The starting design is a 67-residue minibinder with three helices, and its target is an S-layer homology domain-containing protein from Lysinibacillus, possibly a single domain of it.

Target: MHLAYTDLNGFWGAKEVAILEEYGLIDIFNGEKFEPKKPVTREEMAYITARYLEGMEVDVAQVSKNNSFTDKNQMRQETVEAIGLLQHLGILNGTNGKFNPKGNLTRAEVSKILTLTLMLVSEEE

Starting binder: MSKLKPEDISKQIGILLIMIHLAKEMGVPISEIKELLKKLIEKNKKKDPEVADFFKEILKLVEEEFN

The two are predicted to dock like this:
Amino acid sequence: MHLAYTDLNGFWGAKEVAILEEYGLIDIFNGEKFEPKKPVTREEMAYITARYLEGMEVDVAQVSKNNSFTDKNQMRQETVEAIGLLQHLGILNGTNGKFNPKGNLTRAEVSKILTLTLMLVSEEE
Amino acid sequence: MSKLKPEDISKQIGILLIMIHLAKEMGVPISEIKELLKKLIEKNKKKDPEVADFFKEILKLVEEEFN
Repeated sequence: MHLAYTDLNGFWGAKEVAILEEYGLIDIFNGEKFEPKKPVTREEMAYITARYLEGMEVDVAQVSKNNSFTDKNQMRQETVEAIGLLQHLGILNGTNGKFNPKGNLTRAEVSKILTLTLMLVSEEE
Repeated sequence: MSKLKPEDISKQIGILLIMIHLAKEMGVPISEIKELLKKLIEKNKKKDPEVADFFKEILKLVEEEFN
């Protein structure tokens, strides 16, 4: 049995986090803490969204994952392609050639990401 | 076309619940999330009932946790 994060007491998604950790699906939150109250960064959201699309088998094989952001050296290695993918899908974008991977998302950005991602899954034949 | 498999359903429920949690923590109203799920259920009910059932399960879990 894989050990749960130490900071999930009272978190309604604790069981789901443990399942995803066992399958390696949320490894961007590696370490002893998940930090459920911490604002999500732009690169963390990009990673989770891309893993969702992959797991739902949305056909993105023909979509470029190229990442040409001028600040990609500030990205975690595991988020680089996820960010490129979401940019080309139009789900999450940068400004003036920069992505700002460590910045926090706004409420509007998160709502847009969730809506566009679920609509993409729903658009499957 | 994508089809949801049993082991994939459990994983995908988990990922979407995390995404919903993140949206809630960033201030997206739960009512907005429920409305989106209801629209997606209706859109897929006849065309792709497995996708509609997936969104129904998510809506049920959200309603149980956030009533």

Binder helix 1 lays I15, L16, I18, M19 and L22 across a hydrophobic target surface that includes L20, V40, I48 and Y52. Helix 2 follows the target helix bearing L114 and L118, while helix 3 reaches target M56 and W12. All structures and outcomes here are computed by structure prediction rather than measured. Swaps always name binder residues, and each candidate is built on the best design so far, the incumbent.

What does S2Y do to a loop serine that touches target E124 and makes a backbone hydrogen bond with it?

Result: Predicted affinity is about the same, and the incumbent stays. The tyrosine rests against target E57, perhaps trading one peripheral contact for another.

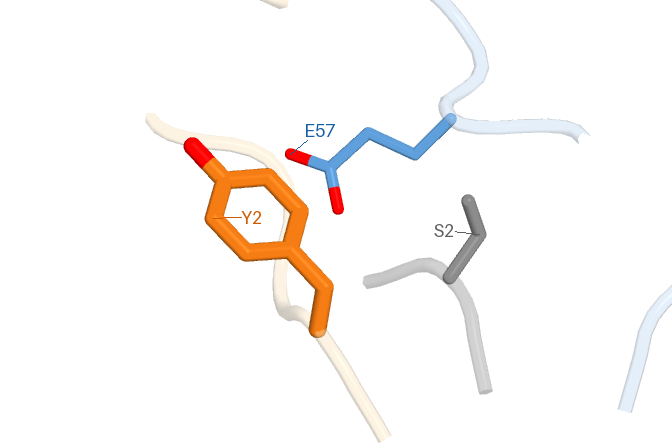
S2Y beside target E57, with the old side chain overlaid in gray, the new one orange and the target blue. Here and below, any dashes link polar atoms that lie close in one sampled model; only those that persist from model to model count as bonds in the text.

In helix 3, F55 meets target L118 and E65 meets target W12. What follows from F55V with E65I?

Result: Predicted binding is much weaker, and the binder cannot be placed reliably. Valine may leave a gap where the ring sat, though either swap could be responsible.

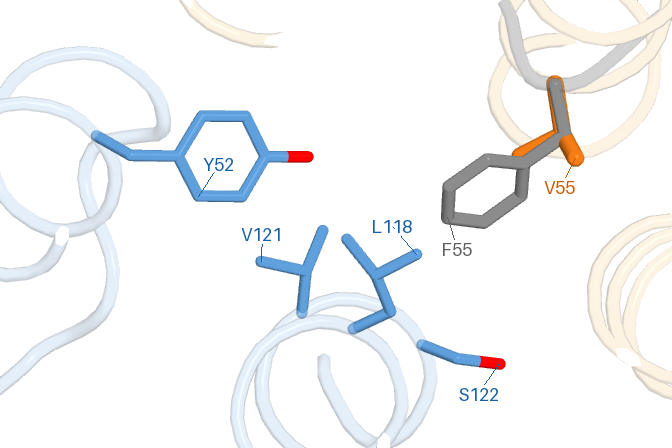
F55V, overlaid on the earlier pose, with target Y52, L118, V121 and S122.

How do M1L and L36M fare, when M1 grazes target E124 and L36, in helix 2, lies against target L114 and T115?

Result: The pair is computed to be unfavorable. Its pose is too uncertain for contacts to explain why.

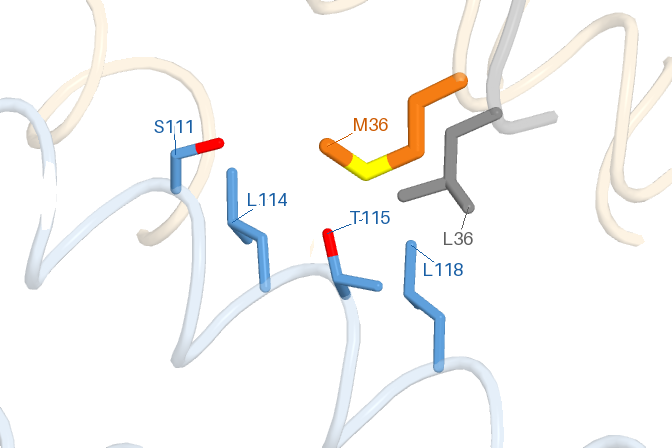
L36M with target S111, L114, T115 and L118.

What about S2H, A23V and G27E together? S2 contacts target E124, A23 in helix 1 brushes target V110 and L114, and the loop residue G27 just reaches target R107.

Result: The modelled interface deteriorates sharply, leaving no dependable pose. Position 23 may be sensitive to size, or the loop may need glycine's flexibility.

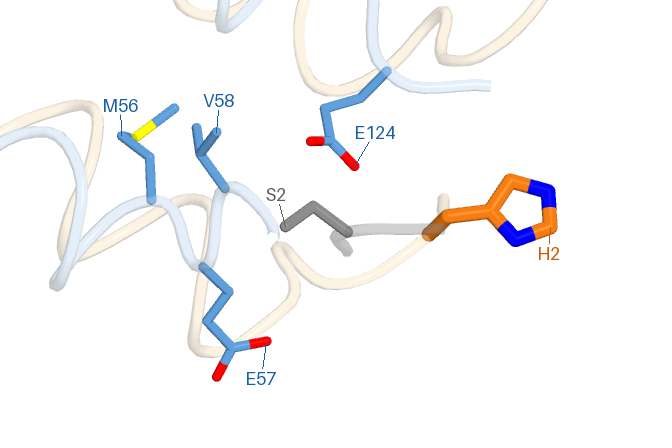
S2H, overlaid on the earlier pose, with target M56, E57 and E124.

M26 ends helix 1 among target P39, V40, L105 and V110. What does M26Y change?

Result: Predicted affinity is higher, and this candidate becomes the incumbent. The pose shifts, and the tyrosine touches target F11, L105 and V110 while hydrogen bonding to the backbone of target V40. A ring with a polar tip plausibly suits this mix of nonpolar side chains and accessible backbone.

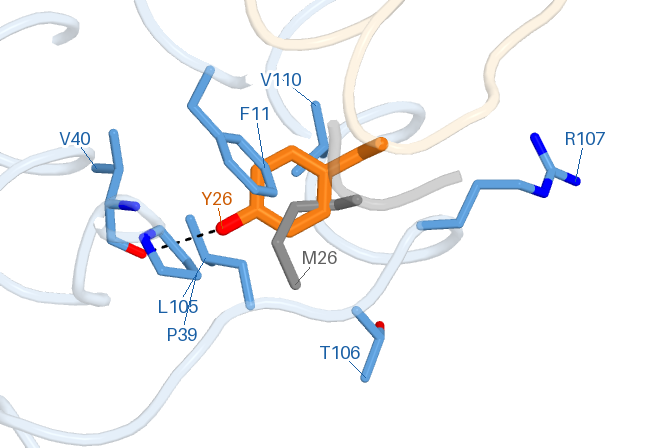
M26Y among target F11, P39, V40, L105 and V110.

In helix 1, Q12 touches target Y52, G55 and M56 and hydrogen bonds to the Y52 backbone. What comes of Q12M?

Result: Predicted binding is far weaker. Methionine keeps the same neighbors without the hydrogen bond. That loss may contribute, but the contacts do not fully explain so large a drop.

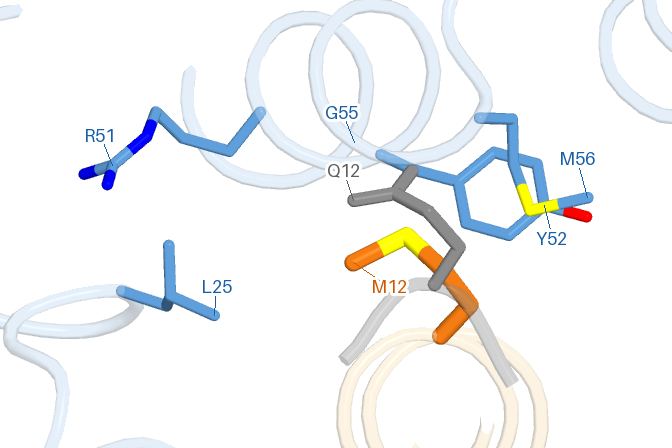
Q12M with target Y52, G55 and M56.

What happens with G14S and F54Y, where G14 in helix 1 skims target I19 and F54 in helix 3 leans on target M56?

Result: The modelled interface improves greatly, and both swaps are carried forward. The tyrosine keeps target M56 and adds a hydrogen bond to target Y52, while the serine only grazes target E16 and I19. The new bond may help, as may replacing a flexible glycine within a helix, but their shares are unknown.

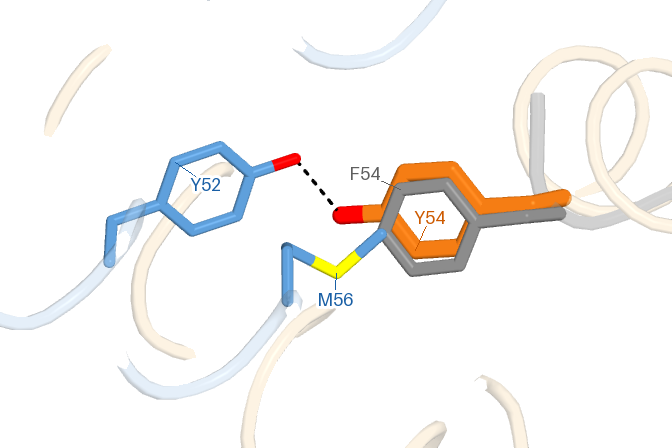
F54Y with target Y52 and M56.

Q12 now rests on target Y52, G55 and M56, while Y26 touches target L105 and V110 and bonds to the target's V40 backbone. How does Q12W with Y26S compare?

Result: Predicted affinity is essentially unchanged, so neither is kept. Tryptophan covers target L25, G55 and M56, and serine retains only target V110. A gain may offset a loss; at least in this pairing, neither old residue is indispensable.

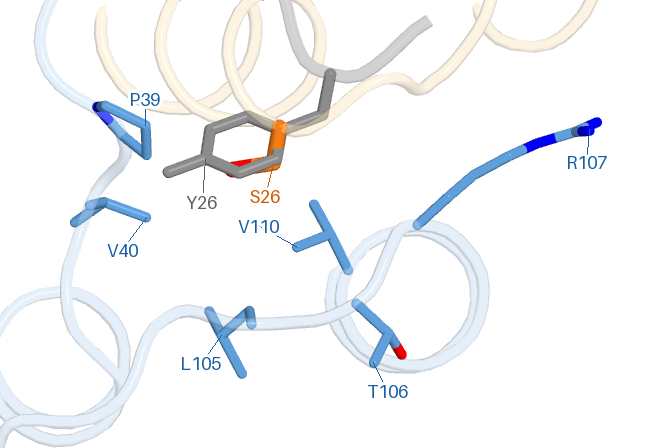
Y26S with target V40, L105 and V110.

What do I20L and L40K do, given that I20 in helix 1 contacts target L114 and L40 in helix 2 contacts target L118?

Result: They are computed to be strongly unfavorable. The new leucine still meets target L114. Lysine hydrogen bonds to target S122 and the L118 backbone, but binder N44 loses its own bond to that serine. Placing a charge against a hydrophobic patch may cost more than the new bonds return.

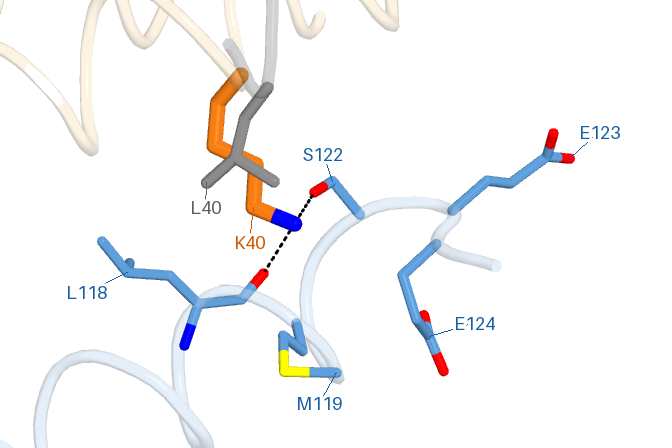
L40K with target L118, M119 and S122.

M19 in helix 1 sits against target I48, T49 and Y52, and I33 in helix 2 against target L114. What is the effect of M19F with I33M?

Result: Predicted affinity is lower. Both positions keep their partners and the ring adds target M45, but binder I20 loses target L114. The rigid ring may fit less well than flexible methionine, although its effect is not isolated.

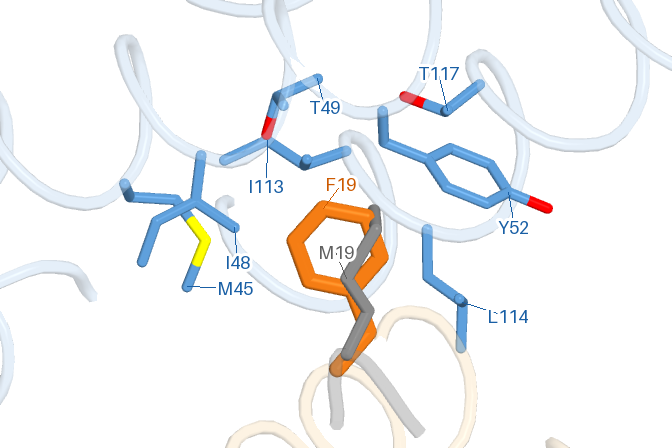
M19F among target M45, I48, T49 and Y52.

What does L36G do alone, at a helix 2 leucine now touching target T115?

Result: Predicted binding becomes much weaker. Glycine makes no lasting target contact, and it probably both removes useful packing and loosens the helix.

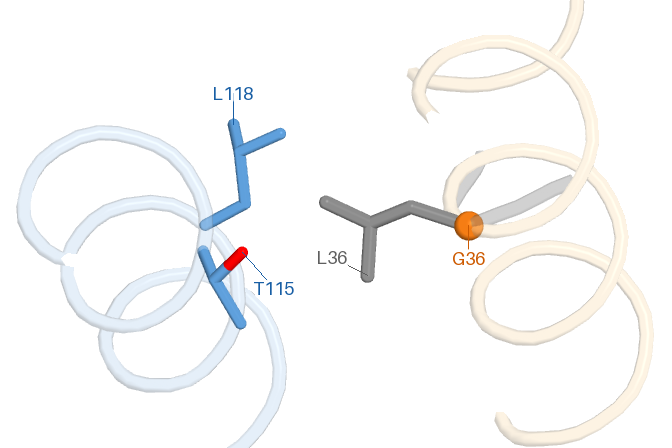
L36G with target T115 and L118.

How does a candidate with L22F, E65N and F66L fare? L22 in helix 1 meets target V40 and M45, while E65 and F66 in helix 3 now lack steady target contacts.

Result: Predicted binding is stronger, and all three swaps join the incumbent. The phenylalanine keeps both neighbors and adds target F29 and F34, while binder N65 and L66 settle against target W12. Filling an aromatic pocket is a plausible reason, though the helix 3 swaps may matter too.

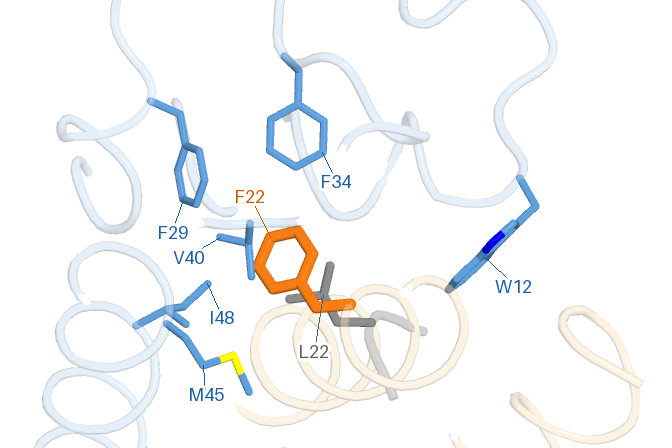
L22F among target F29, F34, V40 and M45.

I18 in helix 1 touches target F11, E16, V17 and L20. What happens with I18V?

Result: The modelled interface is about as good as before, and isoleucine stays. Valine retains only target L20, suggesting that the other contacts add little.

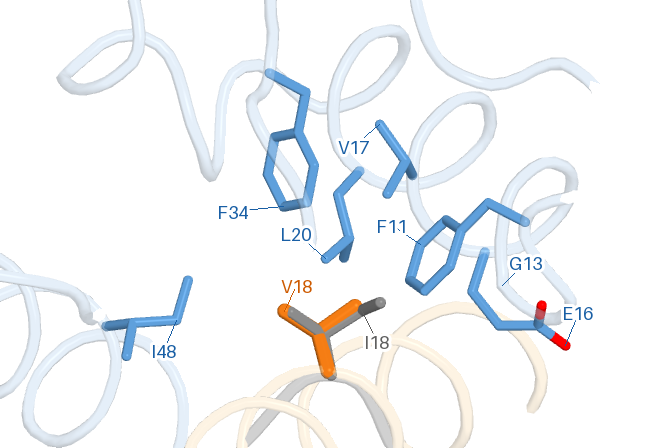
I18V with target F11, E16, V17 and L20.

What follows from A23G, L37K and D48E? A23 rests on target L114, L37 in helix 2 brushes target L118, and the loop residue D48 has no regular target partner.

Result: Predicted affinity is far lower, and no trustworthy pose emerges. Glycine may destabilize helix 1, or lysine may disturb the binder's own packing, but there are no contacts to judge by.

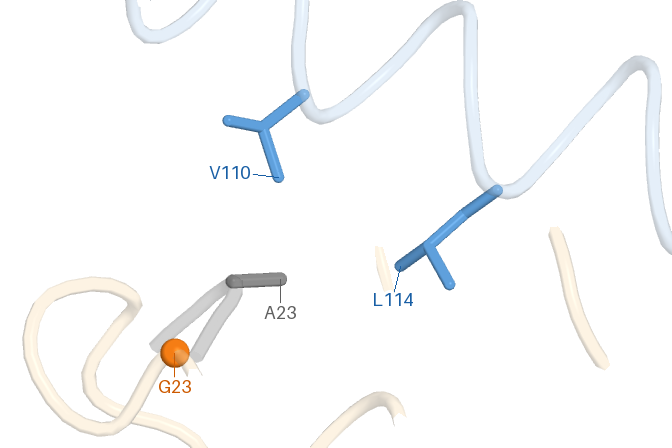
A23G, overlaid on the earlier pose, with target V110 and L114.

And A23L with P29W and N44H? A23 contacts target L114, the loop residue P29 grazes target R107, and N44 in helix 2 hydrogen bonds to target S122.

Result: The modelled interface deteriorates greatly. Leucine reaches target M45, V110 and L114, tryptophan stays marginal, and histidine touches target S122 without the bond. Hydrogen bonds from binder Y26 to target L105 and from binder E32 to target S111 also disappear. Bulk at position 23 may displace its neighbors, though the three effects cannot be separated.

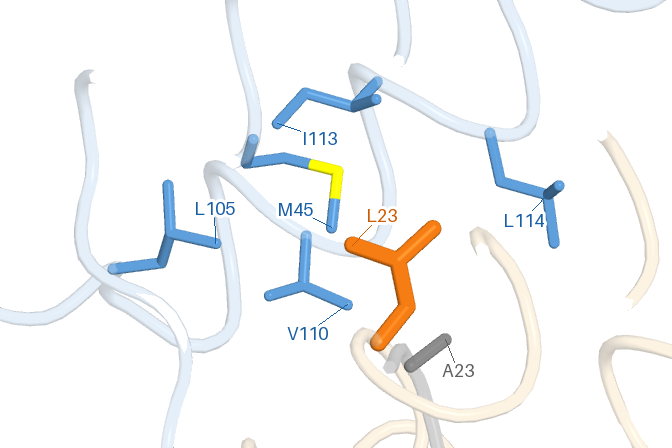
A23L with target M45, V110 and L114.

In helix 1, L16 lies on target Y52 and L118, and I18 on target F11, E16, V17 and L20. What do L16W and I18W bring?

Result: This candidate is computed to be highly unfavorable. Binder W16 hydrogen bonds to target Y52 and adds target L114 and T117, while binder W18 meets target W12, E16 and L20. The pose shifts, and binder Q12 loses a bond to the backbone of target G55. Together the rings are probably too large for the helix to sit as before.

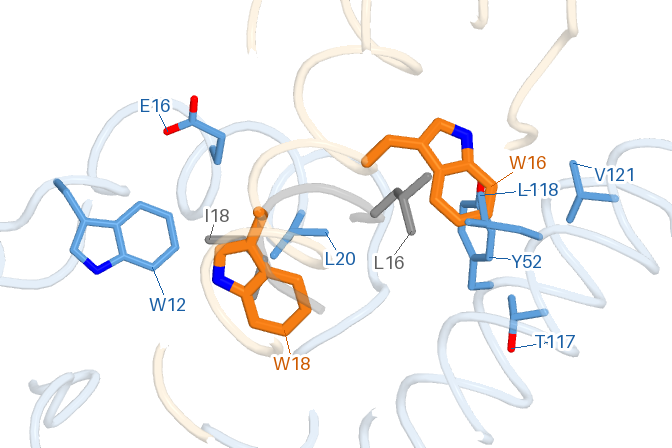
L16W and I18W with target W12, E16, L20, Y52 and L118.

What does L17F do where the helix 1 leucine touches target W12 and E16?

Result: Predicted binding is weaker. Phenylalanine has the same partners, so the contacts offer no explanation.

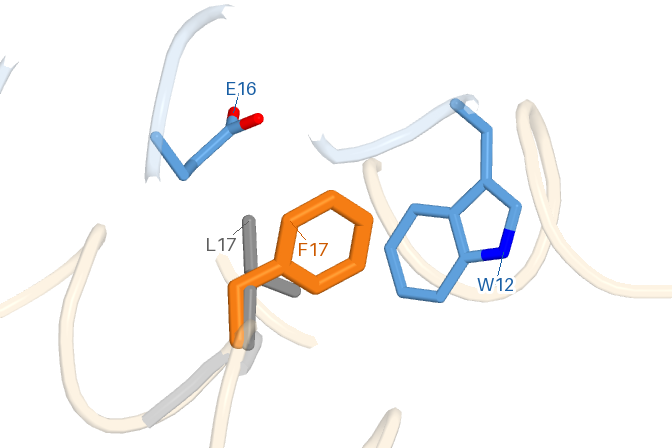
L17F with target W12 and E16.

The best design overall carries G14S, L22F, M26Y, F54Y, E65N and F66L. Its interface is confidently modelled, and its predicted binding is far stronger than that of the starting design.

Final binder: MSKLKPEDISKQISILLIMIHFAKEYGVPISEIKELLKKLIEKNKKKDPEVADYFKEILKLVEENLN

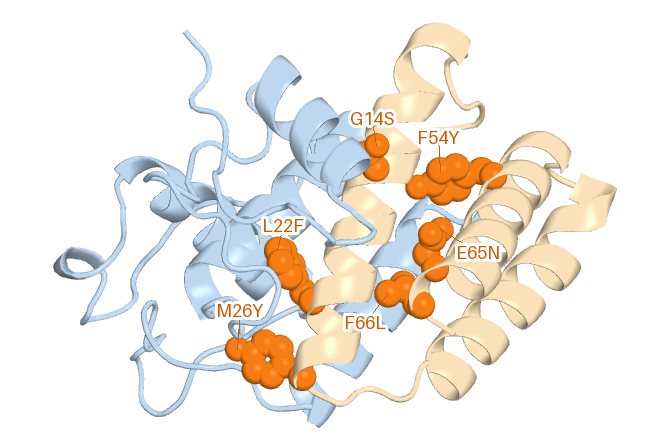
The final complex, with the target pale blue, the binder pale orange and the changed side chains as orange spheres.

What does this target want from a binder? The predictions favor a mostly aliphatic face on helix 1, with I15, L16, I18 and M19 covering target L20, I48 and Y52, and leucine at 17 beside target W12. Valine is tolerated at 18. Helix 2 supplies L36 and L40 against target T115 and L118, flanked by hydrogen bonds from E32 and N44 to target S111 and S122.

They also favor aromatics at particular binder positions: tyrosine at 26 near the backbone of target V40, phenylalanine at 22 beside target F29 and F34, and tyrosine at 54 bonding to target Y52. Only the gain at 26 is isolated; F22 arrives with N65 and L66, and Y54 with S14.

On the binder, single swaps argue against methionine at 12, phenylalanine at 17 and glycine at 36. Combined swaps argue, less certainly, against replacing A23, shrinking F55, and placing lysine at 40, phenylalanine at 19 or tryptophans at both 16 and 18. Extra contacts alone do not ensure higher predicted affinity.